Researcher: The target is a bacterial virulence domain-containing protein from Caulobacter, possibly just one domain of it: MTARDRLAAALAILALIPPAADAASAPASRHQIPVASDKAGDTLAVFYSGDGGWAALDQGVSRYLADNGVPTLGVNSLSYFSTRRSADGAAQDLAEALRDYGDRWNRPNVVLIGYSFGAGALPAIVPRLPADARSRVSRVILIGTGSHGALRFHPTSWLNIPTPDTFRVRPALEALTGVKITCVYGDRERADICASLPDARIAKIRLKGDHHFNRDYATLGEAVLRASR

The starting binder is a nanobody, numbered sequentially along its chain: QVQLQESGGGLVQAGGSLRLSCAASGSFLFALRMGWYRQAPGKQRELVAAILFNGKIFYANSVKGRFTISRDNAANTVYLQMNSLKPEDTAVYYCNVFVLTEGGEQDEYWGQGTQVTVSS

Structure prediction before any mutation:
């Protein structure tokens, strides 16, 4: 037992009268945007947005999926990760959503999708999912994936200042087993690492465009839809 | 490495019952999900029912209350009890299984399909 473990136990006793209501008061659902489908299917998607929030690319892809029988739960990464998240906490929030929306949308299968910032966050979250949620995740799709990921968005990243508490995406992906992984990149995207990742475990889809895929969200949505199957 | 043995289909009058079964065998650690899909002529394949390793069940809305899915974990077998059958239930029914392999990967398998025909 480490000194940190003993200190955490002591603090837990002192925190029996804690601001636990405030620590748990920001339910993950505040950052979630359900995009329902009126078509039958077996799959739901969860889409973690880029650091611009729930914007045009996220909306376009999620609408395309929903229109094709894959209801999609959006996660606004800008707002959700503006507070530091632990990997376990983010996985717990995701697992709760998967249970709820699995029931609401009658979908046993799950595909997890991340765009840009969201693509960097998912490799840390997925390994921490509890078994019931984890077993439902058949695929992870990463769009516009950078070399580093994080579970906290810092506005300084818009200024190209290195952010603290980042991790390397490639080792995290190499450690991620039990799911099929696809990455999607633009042929003019300079920061994306997809093309350099080993082929053996990760399928790759190259599309025209830069980080925003020439705003062709129908083409991007179709690529994502096909990767989800 | 995984084989699915389906049985139980056939011809039945409307209002009748059938029981489908599907046994999974081969090299795998655990059946994560077992279920049934169906495909009628000219239509896309659709989920009928699925049961997770922890007993959580999903049904298509069109079969709720009429069909019951169950699994026998010791036999790695999934069953579909189909009651109050309607002509609209006529389709080829496919067993679908997701397994956790000994190598830690998740793999999906499909049965060959079993015809169910419900006559009016």
């Amino acid at each position: 037992m480490t000194a940190r473990d003993r200190l955490a136990a002591a603090l837990a006793i002192l925190a029996l009268i804690p601001p636990a209501a405030d620590a748990a008061s920001a339910p993950a659902s505040r950052h979630q945007i359900p995009v329902a489908s009126d078509k039958a299917g077996d799959t739901l998607a969860v889409f973690y947005s880029g650091d611009g929030g729930w914007a045009a690319l996220d909306q376009g892809v999620s609408r395309y999926l929903a229109d094709n029988g894959v209801p999609t739960l959006g996660v606004n990464s800008l707002s959700y990760f503006s507070t530091r998240r632990s990997a376990d906490g983010a996985a717990q929030d995701l697992a709760e959503a998967l249970r709820d929306y699995g029931d609401r949308w009658n979908r046993p299968n799950v595909v997890l999708i991340g765009y840009s910032f969201g693509a960097g966050a998912l490799p840390a979250i997925v390994p921490r999912l509890p078994a019931d949620a984890r077993s439902r995740v058949s695929r992870v799709i990463l769009i516009g994936t950078g070399s580093h990921g994080a579970l906290r968005f810092h506005p300084t990243s818009w200024l190209n200042i290195p952010t603290p508490d980042t991790f390397r995406v490639r080792p995290a992906l190499e450690a991620l087993t039990g799911v099929k992984i696809t990455c999607v990149y633009g042929d003019r995207e300079r920061a994306d690492i997809c093309a350099s990742l080993p082929d053996a475990r990760i399928a790759k889809i190259r599309l025209k465009g830069d980080h925003h895929f020439n705003r062709d969200y129908a083409t991007l949505g179709e690529a994502v839809l096909r990767a989800s199957r | 490495q995984v084989q699915l043995q389906e049985s139980g289909g056939g011809l039945v009058q409307a209002g009748g019952s059938l029981r489908l079964s599907c046994a999974a065998s081969g090299s795998f650690l655990f059946a994560l999900r077992m279920g049934w899909y169906r495909q009628a002529p000219g239509k896309q394949r659709e989920l009928v029912a699925a049961i997770l390793f922890n007993g959580k069940i999903f049904y298509a809305n069109s079969v709720k209350g009429r069909f019951t899915i169950s699994r026998d974990n010791a036999a790695n077998t999934v069953y579909l009890q189909m009651n109050s059958l309607k002509p609209e239930d006529t389709a080829v029914y496919y067993c679908n299984v997701f397994v956790l392999t000994e190598g830690g990967e998740q793999d999906e398998y499909w049965g060959q399909g079993t015809q169910v025909t419900v006559s009016s």

How does it sit on the target?

Modeller: Every structure and effect here comes from computational prediction of the interface, and none from measurement. The nanobody's CDR2 and framework gather around a target loop, N106 to P108. Binder F58 lies against that loop, Y59 hydrogen-bonds to N106 through its backbone, and L47 and A50 touch P108. Binder Y37 hydrogen-bonds to target D42, and K56 forms a salt bridge with target D103.

Binder L32, L52 and F53 rest on a helical stretch between target A131 and R136. R33 of CDR1 reaches target P108 and N109, while CDR3 meets the loop at G178.

Researcher: What does R33I, in CDR1, do?

Modeller: It is predicted to bind far worse, so the starting design remains the current lead. The arginine hydrogen-bonds to target N109 and the backbone of P108. Isoleucine is shorter and has no side-chain donors, which probably explains the loss, although the variant has no reliable placement to inspect.

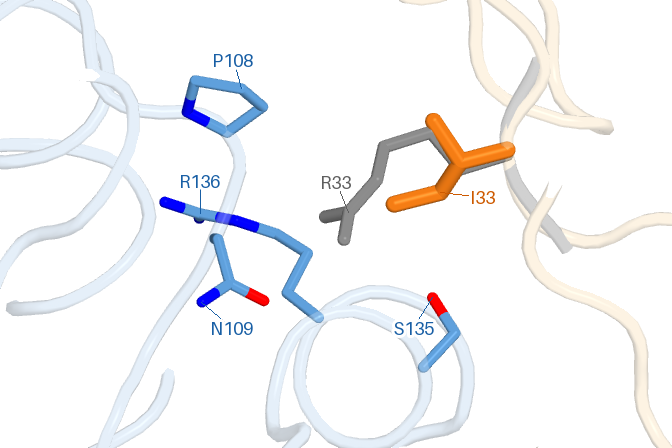
R33I near target P108, N109, S135 and R136, with the variant overlaid on the earlier pose, the old side chain gray, the new one orange and the target's residues blue. These views use one predicted model apiece and draw its polar contacts as dashes; a bond that most other predictions lack is treated as absent in the text.

Researcher: And F53E with F58S, both in CDR2?

Modeller: Together they are predicted to destabilize the complex severely and are dropped. Binder F53 covers target A131, D132 and S135, and F58 covers N106, R107 and P108. The pair removes two broad aromatic surfaces and may bring a negative charge near D132. The variant's position is uncertain, and the two effects cannot be separated.

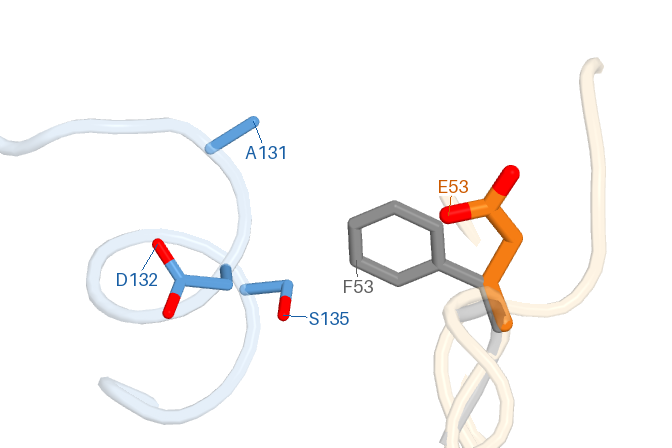
F53E overlaid on the earlier pose, beside target A131, D132 and S135.

Researcher: How about F58M together with G104T in CDR3?

Modeller: This combination is predicted to impair binding greatly, and the lead stays. Methionine is hydrophobic but lacks the flat ring that lies along the target's N106 loop. Binder G104 makes a backbone-to-backbone hydrogen bond with target G178, which a β-branched threonine might disturb. With no dependable pose, either mutation could be responsible.

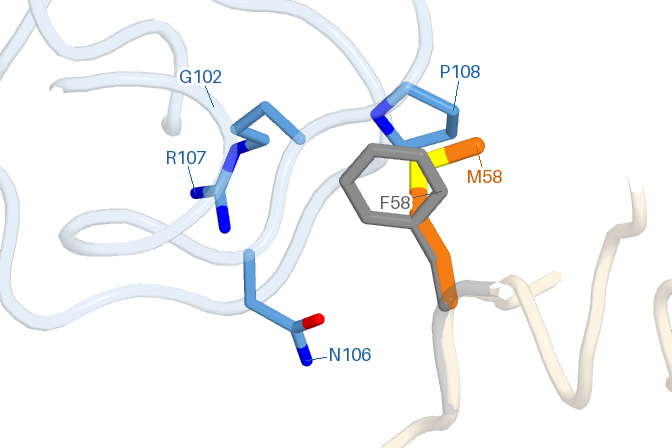
F58M superimposed on the earlier pose, with target G102, N106, R107 and P108.

Researcher: What about F58P alone?

Modeller: Far worse binding is predicted, so it is set aside. No clear docking emerges, but proline could hardly span target N106 to P108 as the phenyl ring does. It also lacks a backbone NH and may distort the strand carrying binder Y59.

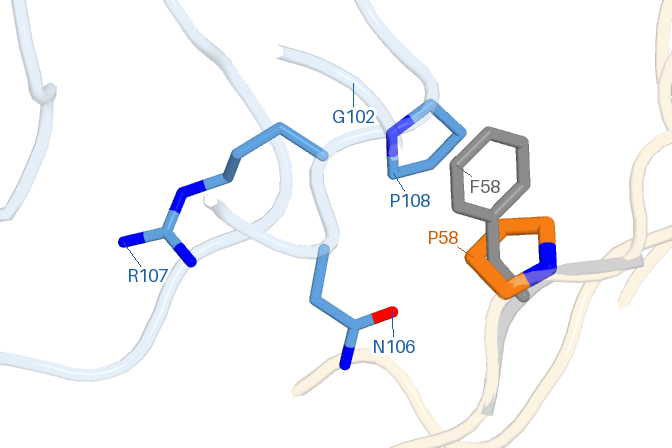
F58P overlaid on the earlier pose, facing target G102, N106, R107 and P108.

Researcher: What happens with Q106P in CDR3?

Modeller: It is predicted to bind better and becomes the current lead. The glutamine hydrogen-bonds to the backbone of target V137 and G178. Proline gives up those bonds and instead nestles against G178, V179 and K180. Elsewhere, binder R33 loses its hydrogen bond to P108. A snug fit and a stiffer CDR3 plausibly outweigh these polar losses.

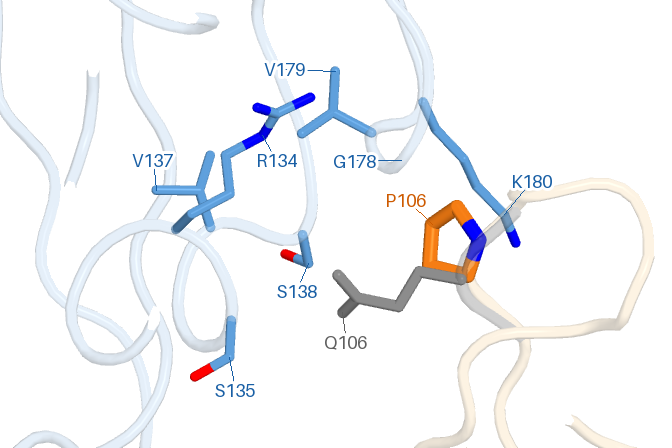
Q106P among target R134, S135, V137, S138, G178, V179 and K180.

Researcher: And N54D in CDR2, on top of that?

Modeller: The mutation is predicted to stabilize the complex substantially, and the lead now carries it along with Q106P. The asparagine only grazes target D132, and the aspartate puts a negative charge close to that same acidic residue. Like charges ordinarily repel, so the contacts do not explain this gain.

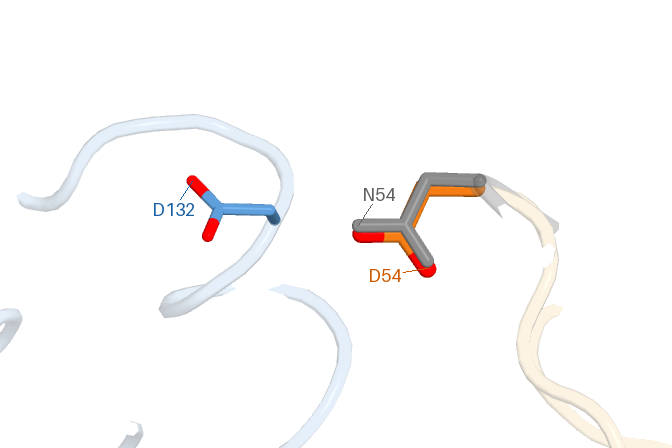
N54D next to target D132.

Researcher: How does F58K with Y59Q, in CDR2, fare?

Modeller: That variant is predicted to bind much worse and is not kept. Its arrangement on the target is unresolved. Lysine replaces the ring with a flexible, positive chain near target R107, which may be unfavorable. Binder Y59 bonds to target N106 through its backbone, as glutamine could in principle, but its share of the loss is unknown.

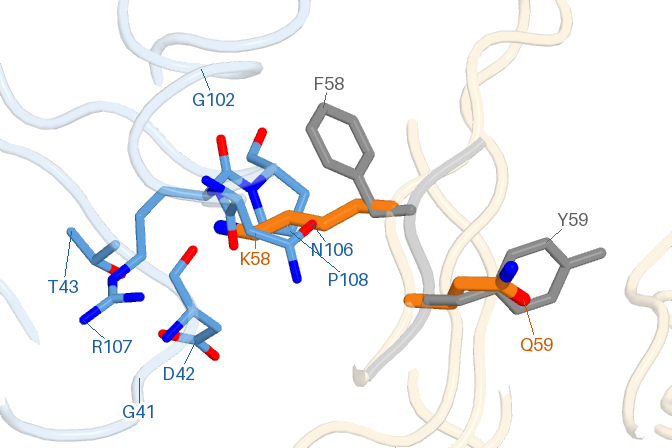
F58K and Y59Q overlaid on the earlier pose, with target G41, D42, T43, G102, N106, R107 and P108.

Researcher: What does D107E do in CDR3?

Modeller: It is predicted to leave binding essentially unchanged, so the lead keeps D107. Both acids form a salt bridge with target K180, whose flexible side chain can presumably accommodate the extra methylene.

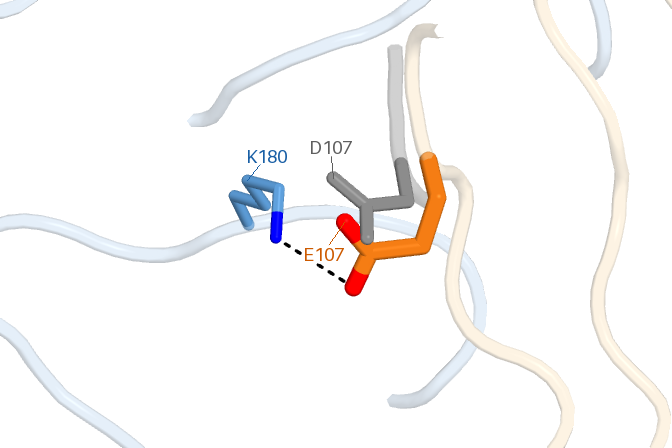
D107E beside target K180.

Researcher: And F58W?

Modeller: Tryptophan is predicted to impair binding severely, and F58 stays. The variant finds no convincing position, even though it retains an aromatic ring. Alongside the other replacements, this suggests that the surface at target N106 to P108 suits phenylalanine's particular size and shape.

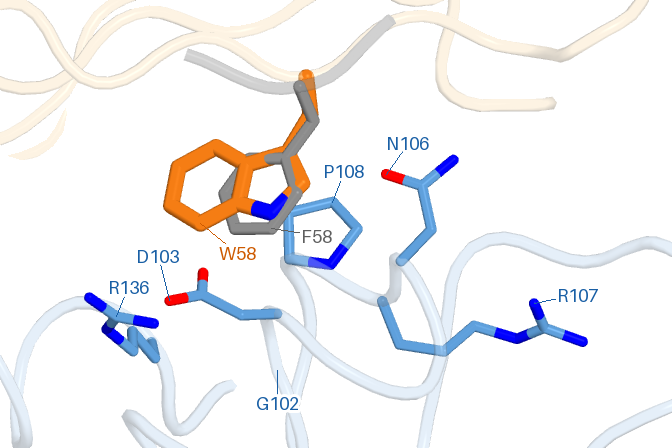
F58W with target G102, D103, N106, R107, P108 and R136.

Researcher: What does R33I do in the current lead?

Modeller: Here too it is predicted to destabilize the complex greatly, with no change of lead. In this background the arginine lies against target P108 and N109 and hydrogen-bonds only to N109. The variant again cannot be placed with confidence, so arginine's reach and that remaining bond seem important.

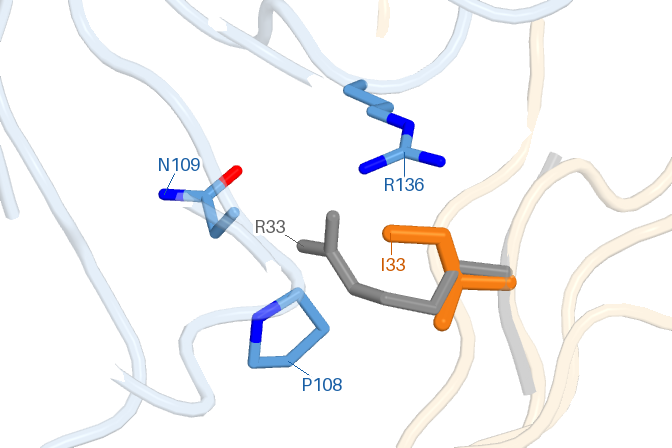
R33I superimposed on the earlier pose, near target P108, N109 and R136.

Researcher: How about P106F in CDR3?

Modeller: It is predicted to bind worse, and the proline is retained. Phenylalanine still touches target G178 but trades V179 and K180 for R134 and S135. Binder L32 also gains contact with S135, and F53 with D132. These additions apparently do not make up for losing proline's fit or its restraint on the loop.

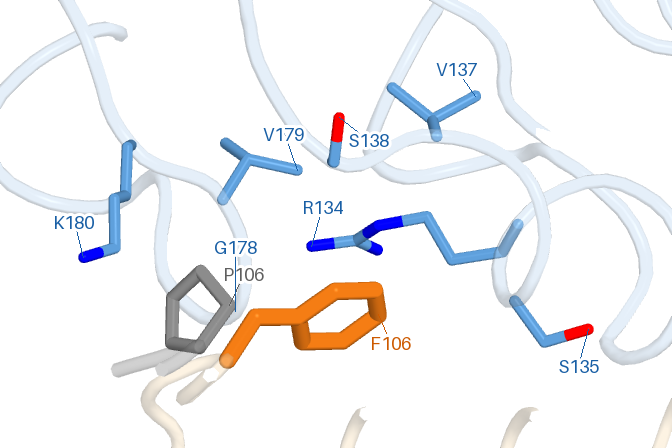
P106F amid target R134, S135, V137, S138, G178, V179 and K180.

Researcher: And L52W in CDR2 with F98L in CDR3?

Modeller: The pair is predicted to impair binding heavily and is discarded. Binder L52 rests against target R136, and F98 against S138. Tryptophan may crowd the first site, while leucine may underfill the second. Neither mutation appears alone, and the pose is too uncertain to decide between them.

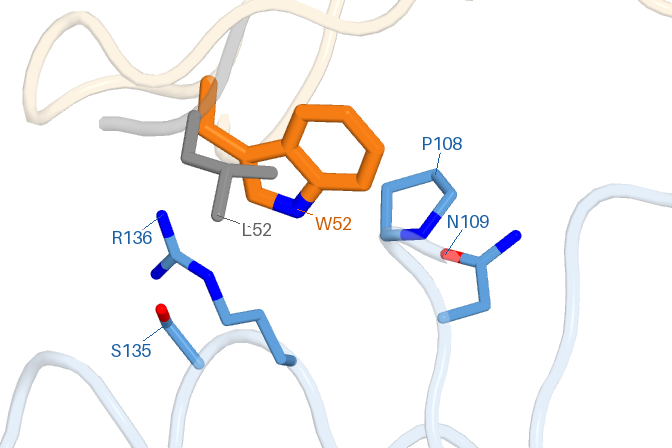
L52W near target P108, N109, S135 and R136.

Researcher: What about F98Y?

Modeller: Predicted binding is about the same, so F98 remains in the lead. Tyrosine keeps the ring against target S138, and its hydroxyl brings no evident benefit. The salt bridge from binder D107 to target K180 disappears, which hints that it contributes little.

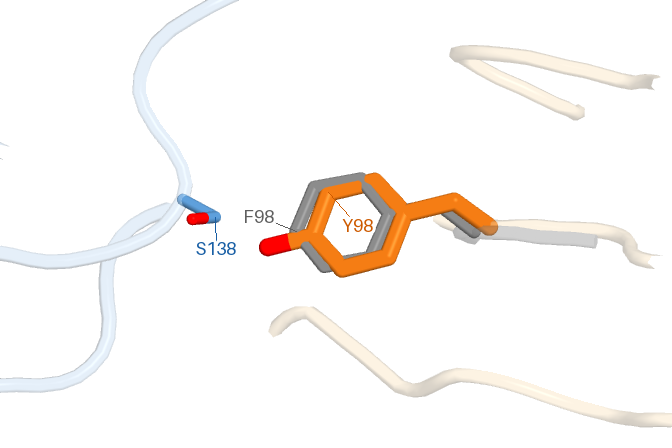
F98Y beside target S138.

Researcher: What do G104L and E108S, both in CDR3, do?

Modeller: Together they are predicted to improve binding, and both join the lead. Leucine preserves the backbone hydrogen bond to target G178 and adds side-chain contact with T177. Binder position 108 has no persistent target contact as either glutamate or serine. Elsewhere, binder F53 picks up target D132, and the bridge from D107 to K180 is lost. The leucine contact is a plausible contributor, but neither mutation is isolated.

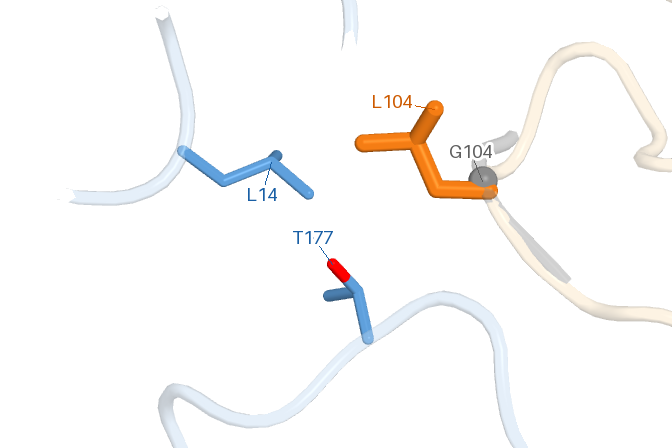
G104L with target L14 and T177, the old binder overlaid on the new pose.

Researcher: Which design comes out best overall?

Modeller: The one carrying N54D, G104L, Q106P and E108S, which is predicted to bind far better than the start: QVQLQESGGGLVQAGGSLRLSCAASGSFLFALRMGWYRQAPGKQRELVAAILFDGKIFYANSVKGRFTISRDNAANTVYLQMNSLKPEDTAVYYCNVFVLTEGLEPDSYWGQGTQVTVSS

Its interface is modelled with confidence, and includes a salt bridge from binder E105 to target R201 and a backbone hydrogen bond from binder P106 to target K180.

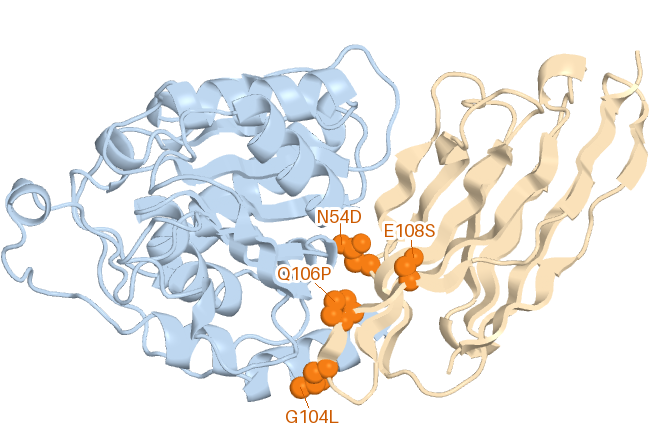
The whole final complex, with the target pale blue, the binder pale orange and the side chains that differ from the start as orange spheres.

Researcher: So what does this target want from a binder?

Modeller: The predictions favor phenylalanine at binder position 58, against the target's N106 to P108 loop, and a long hydrogen-bonding arginine at 33, reaching N109. Around them, the best design keeps Y37 on target D42, K56 paired with D103, and hydrophobic L52 and F53 on the helical stretch, though none of these is varied alone.

In CDR3, they favor compact proline at 106 against target G178 to K180, and leucine at 104 when paired with serine at 108. Aspartate is strongly preferred to asparagine at 54, for no evident reason. Position 98 accepts phenylalanine or tyrosine, and 107 either acid.

They argue against replacing F58, even with a larger aromatic, and against isoleucine at 33, phenylalanine at 106, or L52W combined with F98L.